# Designing a nanobody against a bacterial (2Fe-2S) ferredoxin domain

The target was a bacterial (2Fe-2S) ferredoxin domain-containing protein, possibly just one domain of it. The nanobody's site consisted mainly of a helix and the loop that follows it. All structures and binding outcomes described here were computed, not measured.

Target sequence: MATVNDDINLAQAAPVTTAPLQRHVFVCTGKSCQANNSQAVLETFWAQLAERGLLYGKRGQMDGTVIVTTCGSIGLCQCGPAVLVYPDGVWYYNVQPDDVAEIADSHLVNNQPVQRLLARHLPLPV

Starting nanobody: QVQLVESGGGLVQAGASLRLSCAASGSTSGYSLLIMGWYRQAPGKQRELVAAIRSESGTPNYADSVKGRFTISRDRAKNMVYLQMNSLKPEDTAVYYCNFLYGDDYDPDFSWGQGTQVTVSS

The predicted pose of the binder on its target:
Amino acid sequence: MATVNDDINLAQAAPVTTAPLQRHVFVCTGKSCQANNSQAVLETFWAQLAERGLLYGKRGQMDGTVIVTTCGSIGLCQCGPAVLVYPDGVWYYNVQPDDVAEIADSHLVNNQPVQRLLARHLPLPV
Amino acid sequence: QVQLVESGGGLVQAGASLRLSCAASGSTSGYSLLIMGWYRQAPGKQRELVAAIRSESGTPNYADSVKGRFTISRDRAKNMVYLQMNSLKPEDTAVYYCNFLYGDDYDPDFSWGQGTQVTVSS
Repeated sequence: MATVNDDINLAQAAPVTTAPLQRHVFVCTGKSCQANNSQAVLETFWAQLAERGLLYGKRGQMDGTVIVTTCGSIGLCQCGPAVLVYPDGVWYYNVQPDDVAEIADSHLVNNQPVQRLLARHLPLPV
Repeated sequence: QVQLVESGGGLVQAGASLRLSCAASGSTSGYSLLIMGWYRQAPGKQRELVAAIRSESGTPNYADSVKGRFTISRDRAKNMVYLQMNSLKPEDTAVYYCNFLYGDDYDPDFSWGQGTQVTVSS
């Protein structure tokens, strides 16, 4: 029985593959979202999730359950900054730095999406 | 890459005070310092956030277990962060680690210190 060490080698090379992630937050940094201050939103997500022990740090630097990355434009940029939360399938619009704490506490901790910012909800069928 | 060195730990009696310091050295090209913080890890437990301070604004955040007893501060010019620990309890016994969070346009990156032991005896 030939054993491929890909799981062991993959986990060593990319600790994210075995991290206990619950959510992936995407902050759109397309041109219109950057014009609407998306970089400040991104940095606020990093800081405030780190403060709550929620932020995943690449290569295992932090053990949080939420990874936060950028994404390109998804068509919401004129109503941006846009933020997507997966696997929930929640799309937020008009997200400002001051909104991040509410998203973190209400949605990421307590599973209650922030309705006033909700643009779309596309959950996978169960 | 940034190197972090903690100092100020030790063995103290319950009710005593300690002040931890963390000094950063090295260089960061293209990264902005966002947060300076203190974490601790007691034997058999997971590492937990104790206090963090936003580099630019100086806004602090504290774990509930230390609010009112611990104070975080920073010196932006010297890239220093401090933790004043008052009214220490045996439950505060842990290795305390300094952590700095940096970001560029795309990625966060963290630097950790090696840790300093704080032991509080009853």

Numbering runs sequentially along each chain and follows no antibody scheme. All mutations were in the binder, and each trial was built on and compared with the incumbent, the best design so far.

## CDR3 and the target loop

Trial 1 combined L to F at position 34 in CDR1 with three CDR3 mutations: D to Y at position 104, D to A at position 105 and D to P at position 107. Predicted binding was far weaker. In the incumbent, L34 lay against target E43, the D104 backbone hydrogen-bonded to target Q39, and D107 formed a salt bridge with target K58. Proline cannot make that bridge, but the variant had no reliable pose to reveal which change mattered.

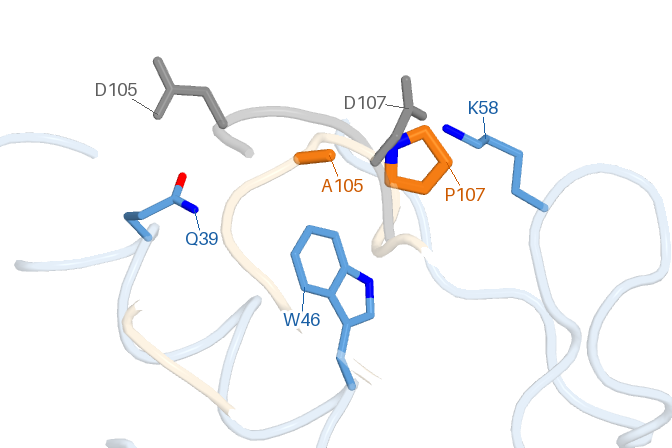
D to P at position 107 and D to A at position 105 near target Q39, W46 and K58, with old side chains gray, new ones orange and target residues blue. In every panel, a dashed line is a polar contact in that particular model; the discussion ignores those that don't recur across predictions.

Trial 2 changed only D to N at position 107, and it underperformed in silico. Asparagine still touched and hydrogen-bonded to target K58, but the salt bridge was gone. Since the two side chains are nearly the same size, the negative charge itself probably helped.

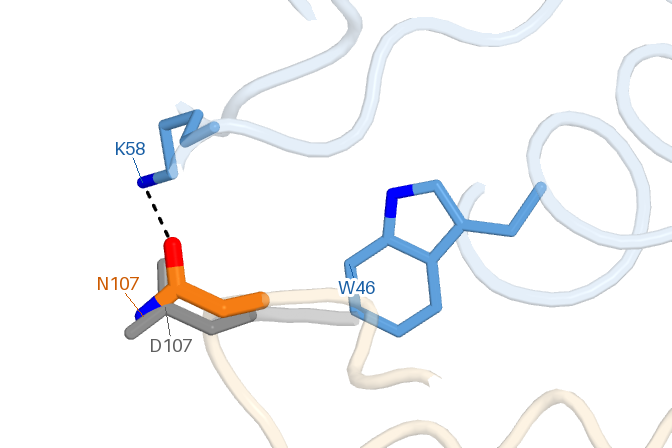
D to N at position 107, beside target W46 and K58.

Trial 3 paired G to L at position 103 with F to N at position 110, both in CDR3. It came out far behind in the prediction and could not be placed with confidence. Binder G103 had only grazed target W46, whereas F110 had nestled among target L55, G57, Q61 and M62. A small polar amide would probably fill that space poorly, though replacing the flexible glycine may also have hurt.

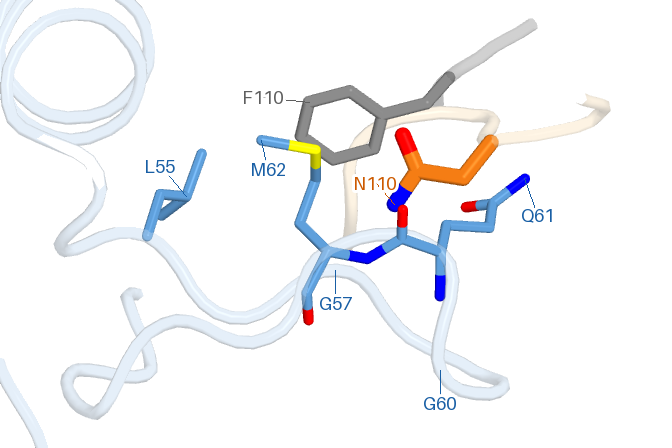
F to N at position 110, overlaid on the earlier design's pose, with target L55, G57, Q61 and M62.

## CDR1 and the target helix

Trial 4 made one CDR1 mutation, I to L at position 35. It outperformed the starting design by a wide margin in silico and became the incumbent. Isoleucine had contacted target A47 and E51, while leucine contacted A50 and E51. These side chains have the same atoms but branch at different points, so the gain probably reflected a better shape match to the helix.

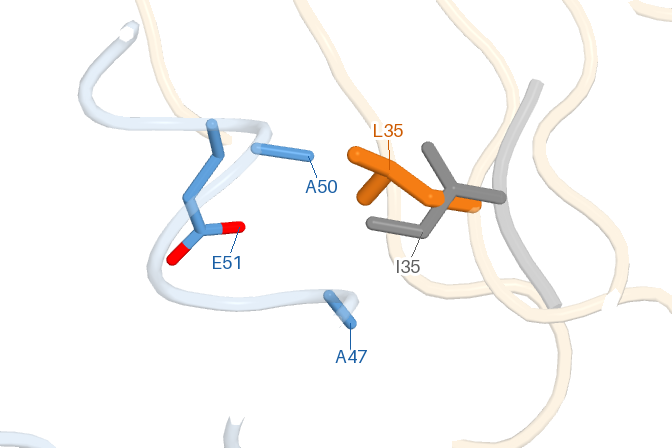
I to L at position 35, against target A47, A50 and E51.

Trial 5 tried L to Y at position 35 with D to I at position 104, a pair predicted to be severely damaging. Tyrosine kept leucine's contacts with target A50 and E51, but I104 had no lasting contact. The backbone hydrogen bond to target Q39 passed to binder D105, and binder Y106 settled against target T29 and Q39. That suggested a CDR3 rearrangement, although a cost from the bulkier Y35 could not be excluded.

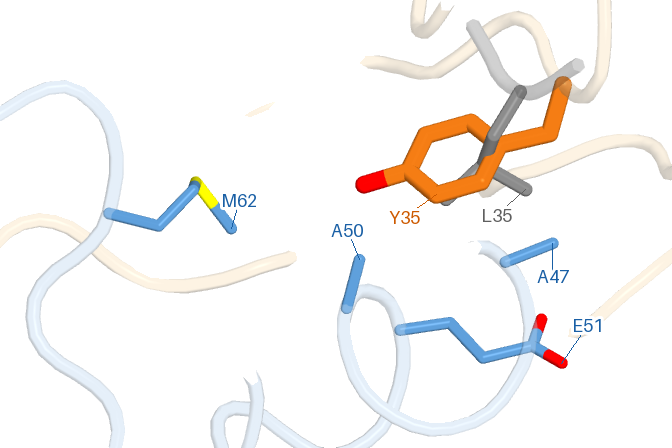
L to Y at position 35, with target A47, A50, E51 and M62.

Trial 6 combined L to F at position 34 with D to R at position 104. Predicted binding was much weaker. Phenylalanine touched target E43 and W46, as leucine had, while R104 lost the bond to target Q39. Binder D105 and Y106 gained the same contacts as in trial 5, hinting that D104 helped set the shape of CDR3.

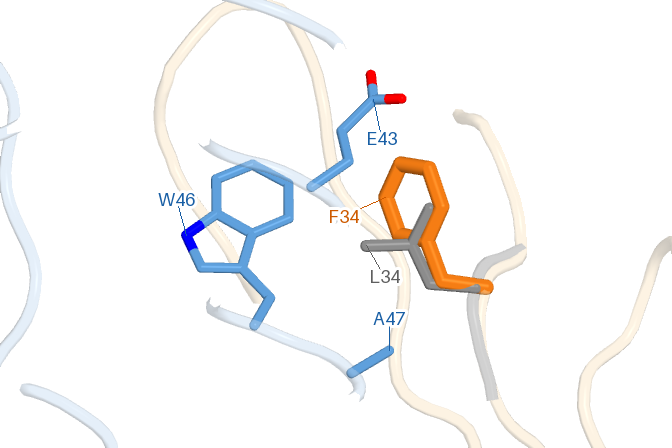
L to F at position 34, near target E43, W46 and A47.

## Around target W46 and K58

Trial 7 introduced D to E at position 107 and D to V at position 109, both in CDR3. The pair came out ahead in the prediction and was carried forward. Glutamate preserved the salt bridge to target K58, while valine gave up a salt bridge to target R59 and a hydrogen bond to target Q61. Binder F110 also lost its backbone bond to Q61.

In exchange, binder framework residue R47 gained hydrogen bonds to the backbone of target G60 and Q61, plus a salt bridge to target D63. The longer acid may have let the binder settle differently against the loop, but neither mutation was tested alone.

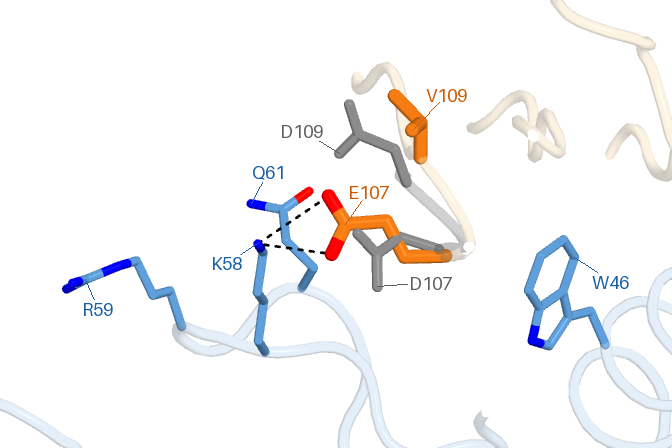
D to E at position 107 and D to V at position 109, with target W46, K58, R59 and Q61.

Trial 8 made four mutations: L to V at position 35 and, in CDR3, G to S at position 103, Y to F at position 106 and F to S at position 110. It underperformed in silico. Binder S103 gained a hydrogen bond to target E43, and S110 bonded to target Q61. However, the aromatic ring's packing against the target loop disappeared, V35 touched only target A47, and the framework lost contacts with target G60, Q61 and M62. The new polar contacts apparently did not repay those losses.

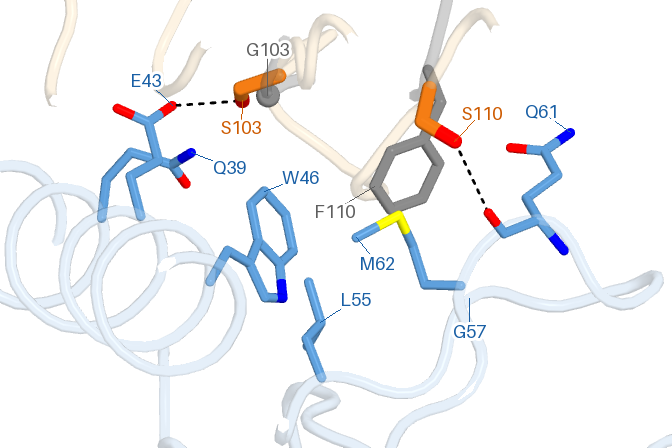
F to S at position 110 and G to S at position 103, with target E43, W46, L55, Q61 and M62.

Trial 9 joined R to K at position 54 in CDR2 with L to I at position 101, D to T at position 104 and P to R at position 108 in CDR3. The set was predicted to be highly damaging and yielded no dependable pose. Binder R54 had rested on target Q48 and E51, and both L101 and P108 on target W46. Disturbing the nonpolar cover of that tryptophan was one plausible cause, as was altering the residue bonded to target Q39.

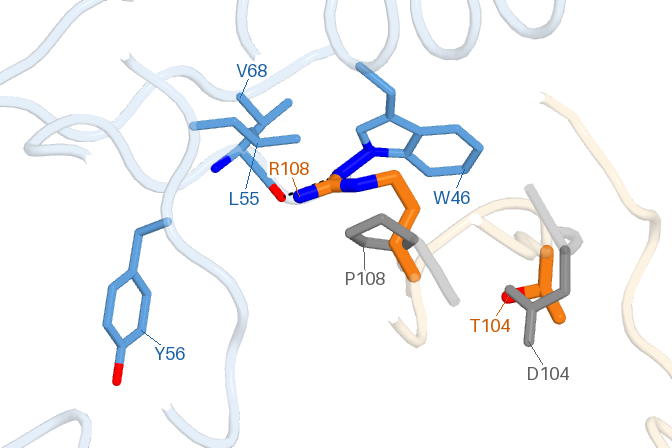
P to R at position 108 and D to T at position 104, with target W46, L55, Y56 and V68.

Trial 10 tested L to Y at position 34, L to I at position 101, P to F at position 108 and F to S at position 110. It fell far behind in the prediction, with its placement uncertain. The first three positions had all touched target W46, so two added rings may have crowded it, while serine removed the ring that had lain against the target loop.

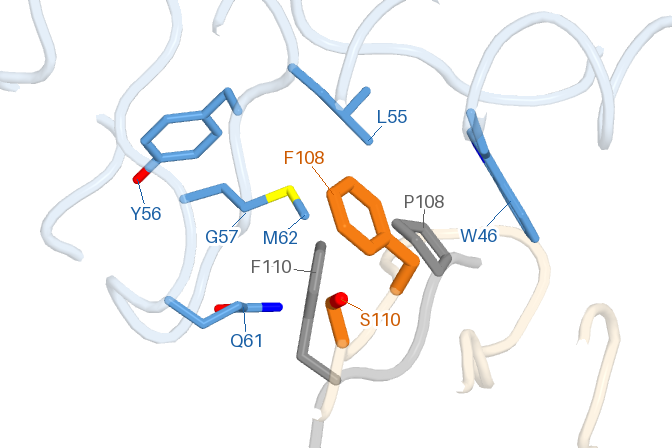
P to F at position 108 and F to S at position 110, with target W46, L55, Q61 and M62.

Trial 11 brought together L to V at position 35, A to L at position 52 in CDR2, D to P at position 104 and E to I at position 107. Predicted binding was far weaker, and no trustworthy pose emerged. Binder L35 and A52 had both touched target E51, where resizing them may have spoiled the fit. Proline also restricts the backbone at the position that had bonded to target Q39, and isoleucine offers no charge to target K58.

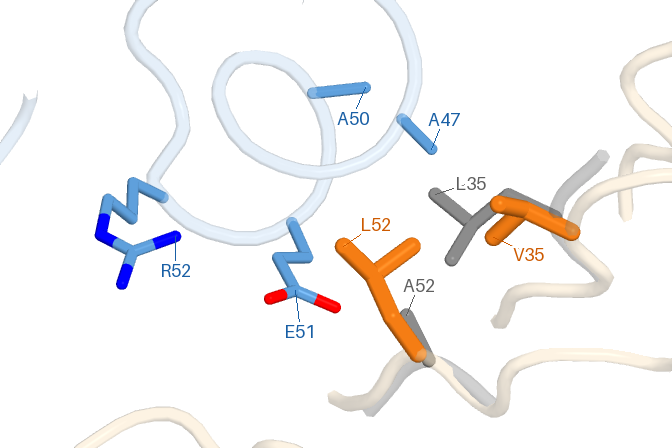
L to V at position 35 and A to L at position 52, overlaid on the earlier design's pose, with target A47, A50, E51 and R52.

Trial 12 changed just P to M at position 108 and came out behind in the prediction. Methionine kept the contact with target W46 and added target L55. Elsewhere, binder F110 regained its backbone bond to target Q61, while binder R47 lost its bond to target G60. These contacts did not explain the decline; perhaps proline's rigidity had helped hold CDR3 in shape.

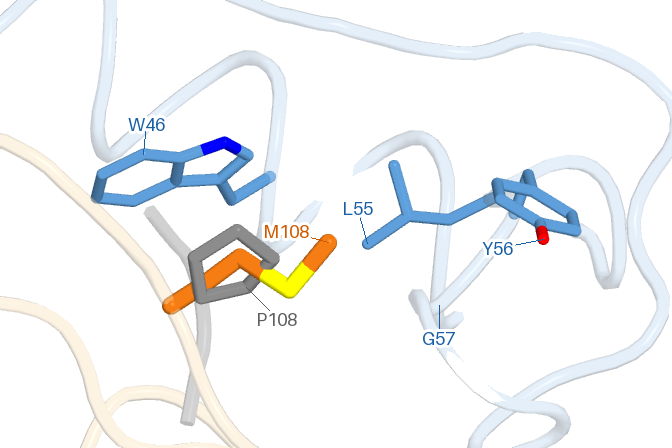
P to M at position 108, beside target W46, L55, Y56 and G57.

## Across the helix face and adjoining loop

Trial 13 combined S to K at position 32 and L to I at position 33 in CDR1 with Y to L at position 102 and D to E at position 105 in CDR3. The set was predicted to be advantageous, and all four entered the incumbent. Serine had only brushed target E43, whereas lysine lay against it and formed a salt bridge. Positions 33 and 102 had no persistent target contact before or after, and position 105 stayed marginal.

Binder F110 picked up target A50 and a backbone bond to target Q61, while L35 lost A50 and binder R47 lost its bonds to the target backbone. The new charge pair was the most visible explanation, but its contribution was not isolated.

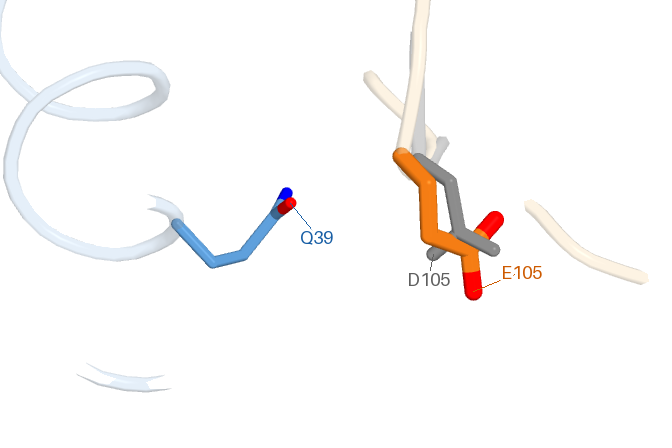
D to E at position 105, near target Q39.

Trial 14 paired E to L at position 107 with F to M at position 110. It underperformed in silico. Leucine traded the salt bridge for packing against target Y56, G57, K58 and I67. Methionine kept the backbone bond to target Q61 but packed only against target M62, and binder D104 and W112 lost their hydrogen bonds to the target. Wider contact at 107 seemingly could not replace both the charge and the ring.

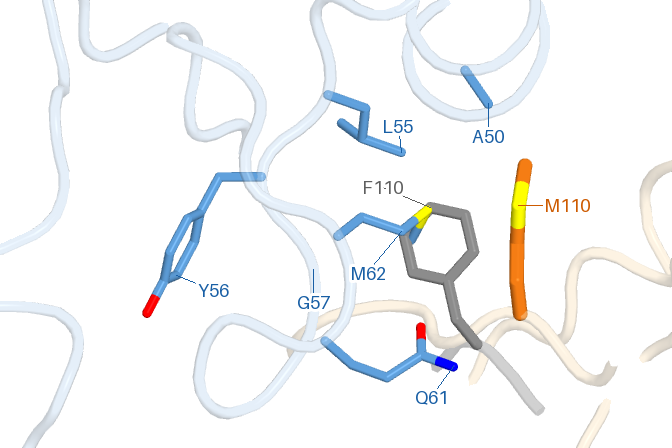
F to M at position 110, with target A50, L55, G57, Q61 and M62.

Trial 15 tried L to R at position 101 alongside F to M at position 110. Predicted binding was much weaker, with no convincing placement. Binder L101 had sat among target W46, A47 and L55, a nonpolar patch that probably accommodated a charged arginine poorly. Losing the F110 ring may have compounded the problem.

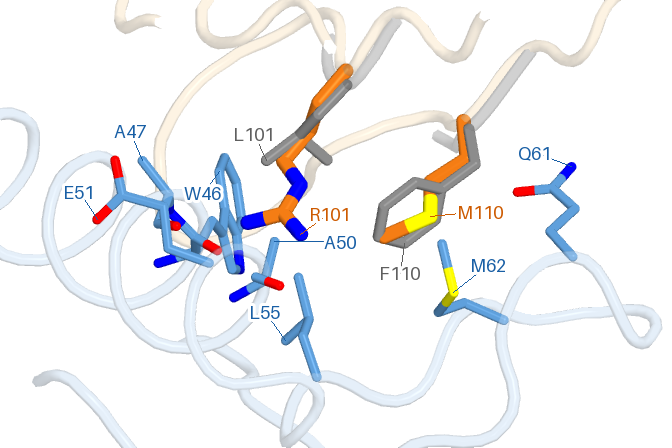
F to M at position 110 and L to R at position 101, overlaid on the earlier design's pose, with target W46, A47, L55 and M62.

Trial 16 introduced L to K at position 35, L to V at position 101, D to T at position 104 and Y to V at position 106. It came out far behind in the prediction. Binder K35 touched target A50 and E51, T104 retained the backbone bond to target Q39, and position 106 remained peripheral. The clearest loss was at 101, where valine no longer reached target W46, A47 or L55, suggesting that side-chain length mattered there.

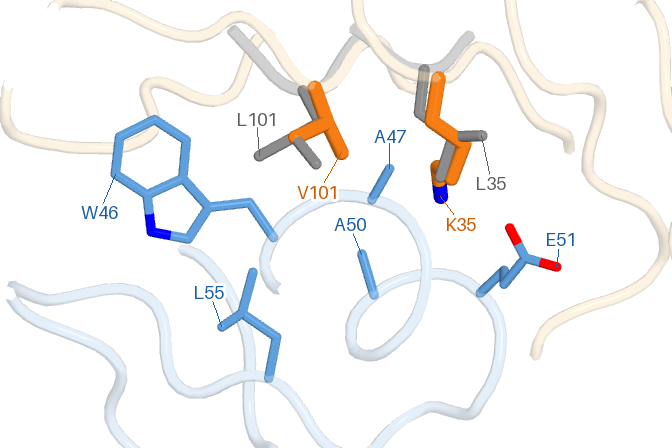
L to K at position 35 and L to V at position 101, with target W46, A47, A50, E51 and L55.

Trial 17 coupled L to K at position 35 with R to N at position 54, and predicted binding was weaker. Where leucine had simply touched target E51, lysine added a salt bridge to it and reached target A47. Binder N54, however, lost arginine's contact with A47. Either that loss or the cost of drawing lysine out of water may have outweighed the new bridge.

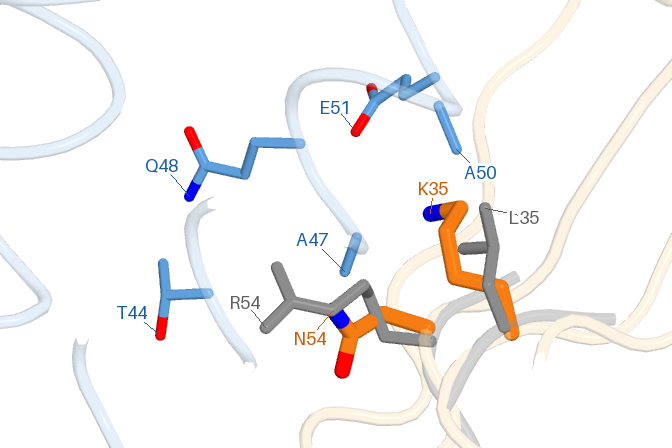
L to K at position 35 and R to N at position 54, with target A47, Q48, A50 and E51.

## The whole interface

The best design came from trial 13 and far outperformed the start in silico. Its new residues were L35 from trial 4, E107 and V109 from trial 7, and K32, I33, L102 and E105 from trial 13.

Final nanobody: QVQLVESGGGLVQAGASLRLSCAASGSTSGYKILLMGWYRQAPGKQRELVAAIRSESGTPNYADSVKGRFTISRDRAKNMVYLQMNSLKPEDTAVYYCNFLLGDEYEPVFSWGQGTQVTVSS

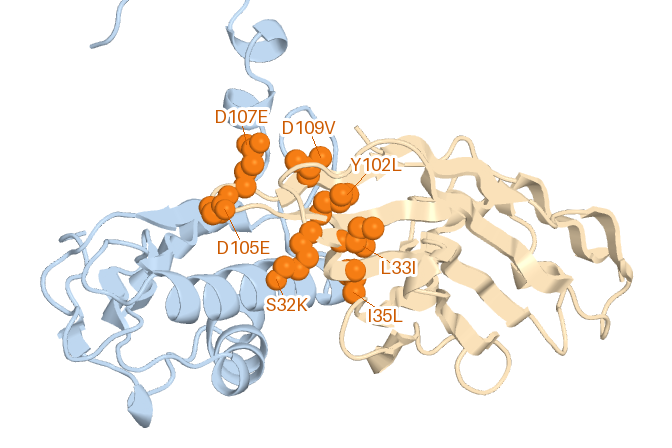
The final complex, with the target pale blue, the binder pale orange and side chains that differ from the start shown as orange spheres.

The predictions favored a closely fitted nonpolar center: binder L34, L101 and P108 around target W46, leucine at 35 against the helix at target E51, and phenylalanine at 110 spanning target A50 and the loop. Binder R54 added contact with target A47, and the framework contributed too, with Y39 and W112 on target M62, and L49 and N61 on target E51.

Around that center, they favored an acid at 107 facing target K58 and, less certainly, lysine at 32 facing target E43. Aspartate looked safest at 104, whose backbone bonded to target Q39: every variant replacing it fared far worse, though always with other mutations present. The acid at 109 was dispensable, at least alongside E107.

The changes to avoid, on these predictions, were neutralizing 107 and replacing the proline at 108. Combined mutations also argued against aromatic rings at 34, shorter, beta-branched or charged residues at 101, and removing the ring at 110. Extra hydrogen bonds or salt bridges did not rescue variants that gave up established packing.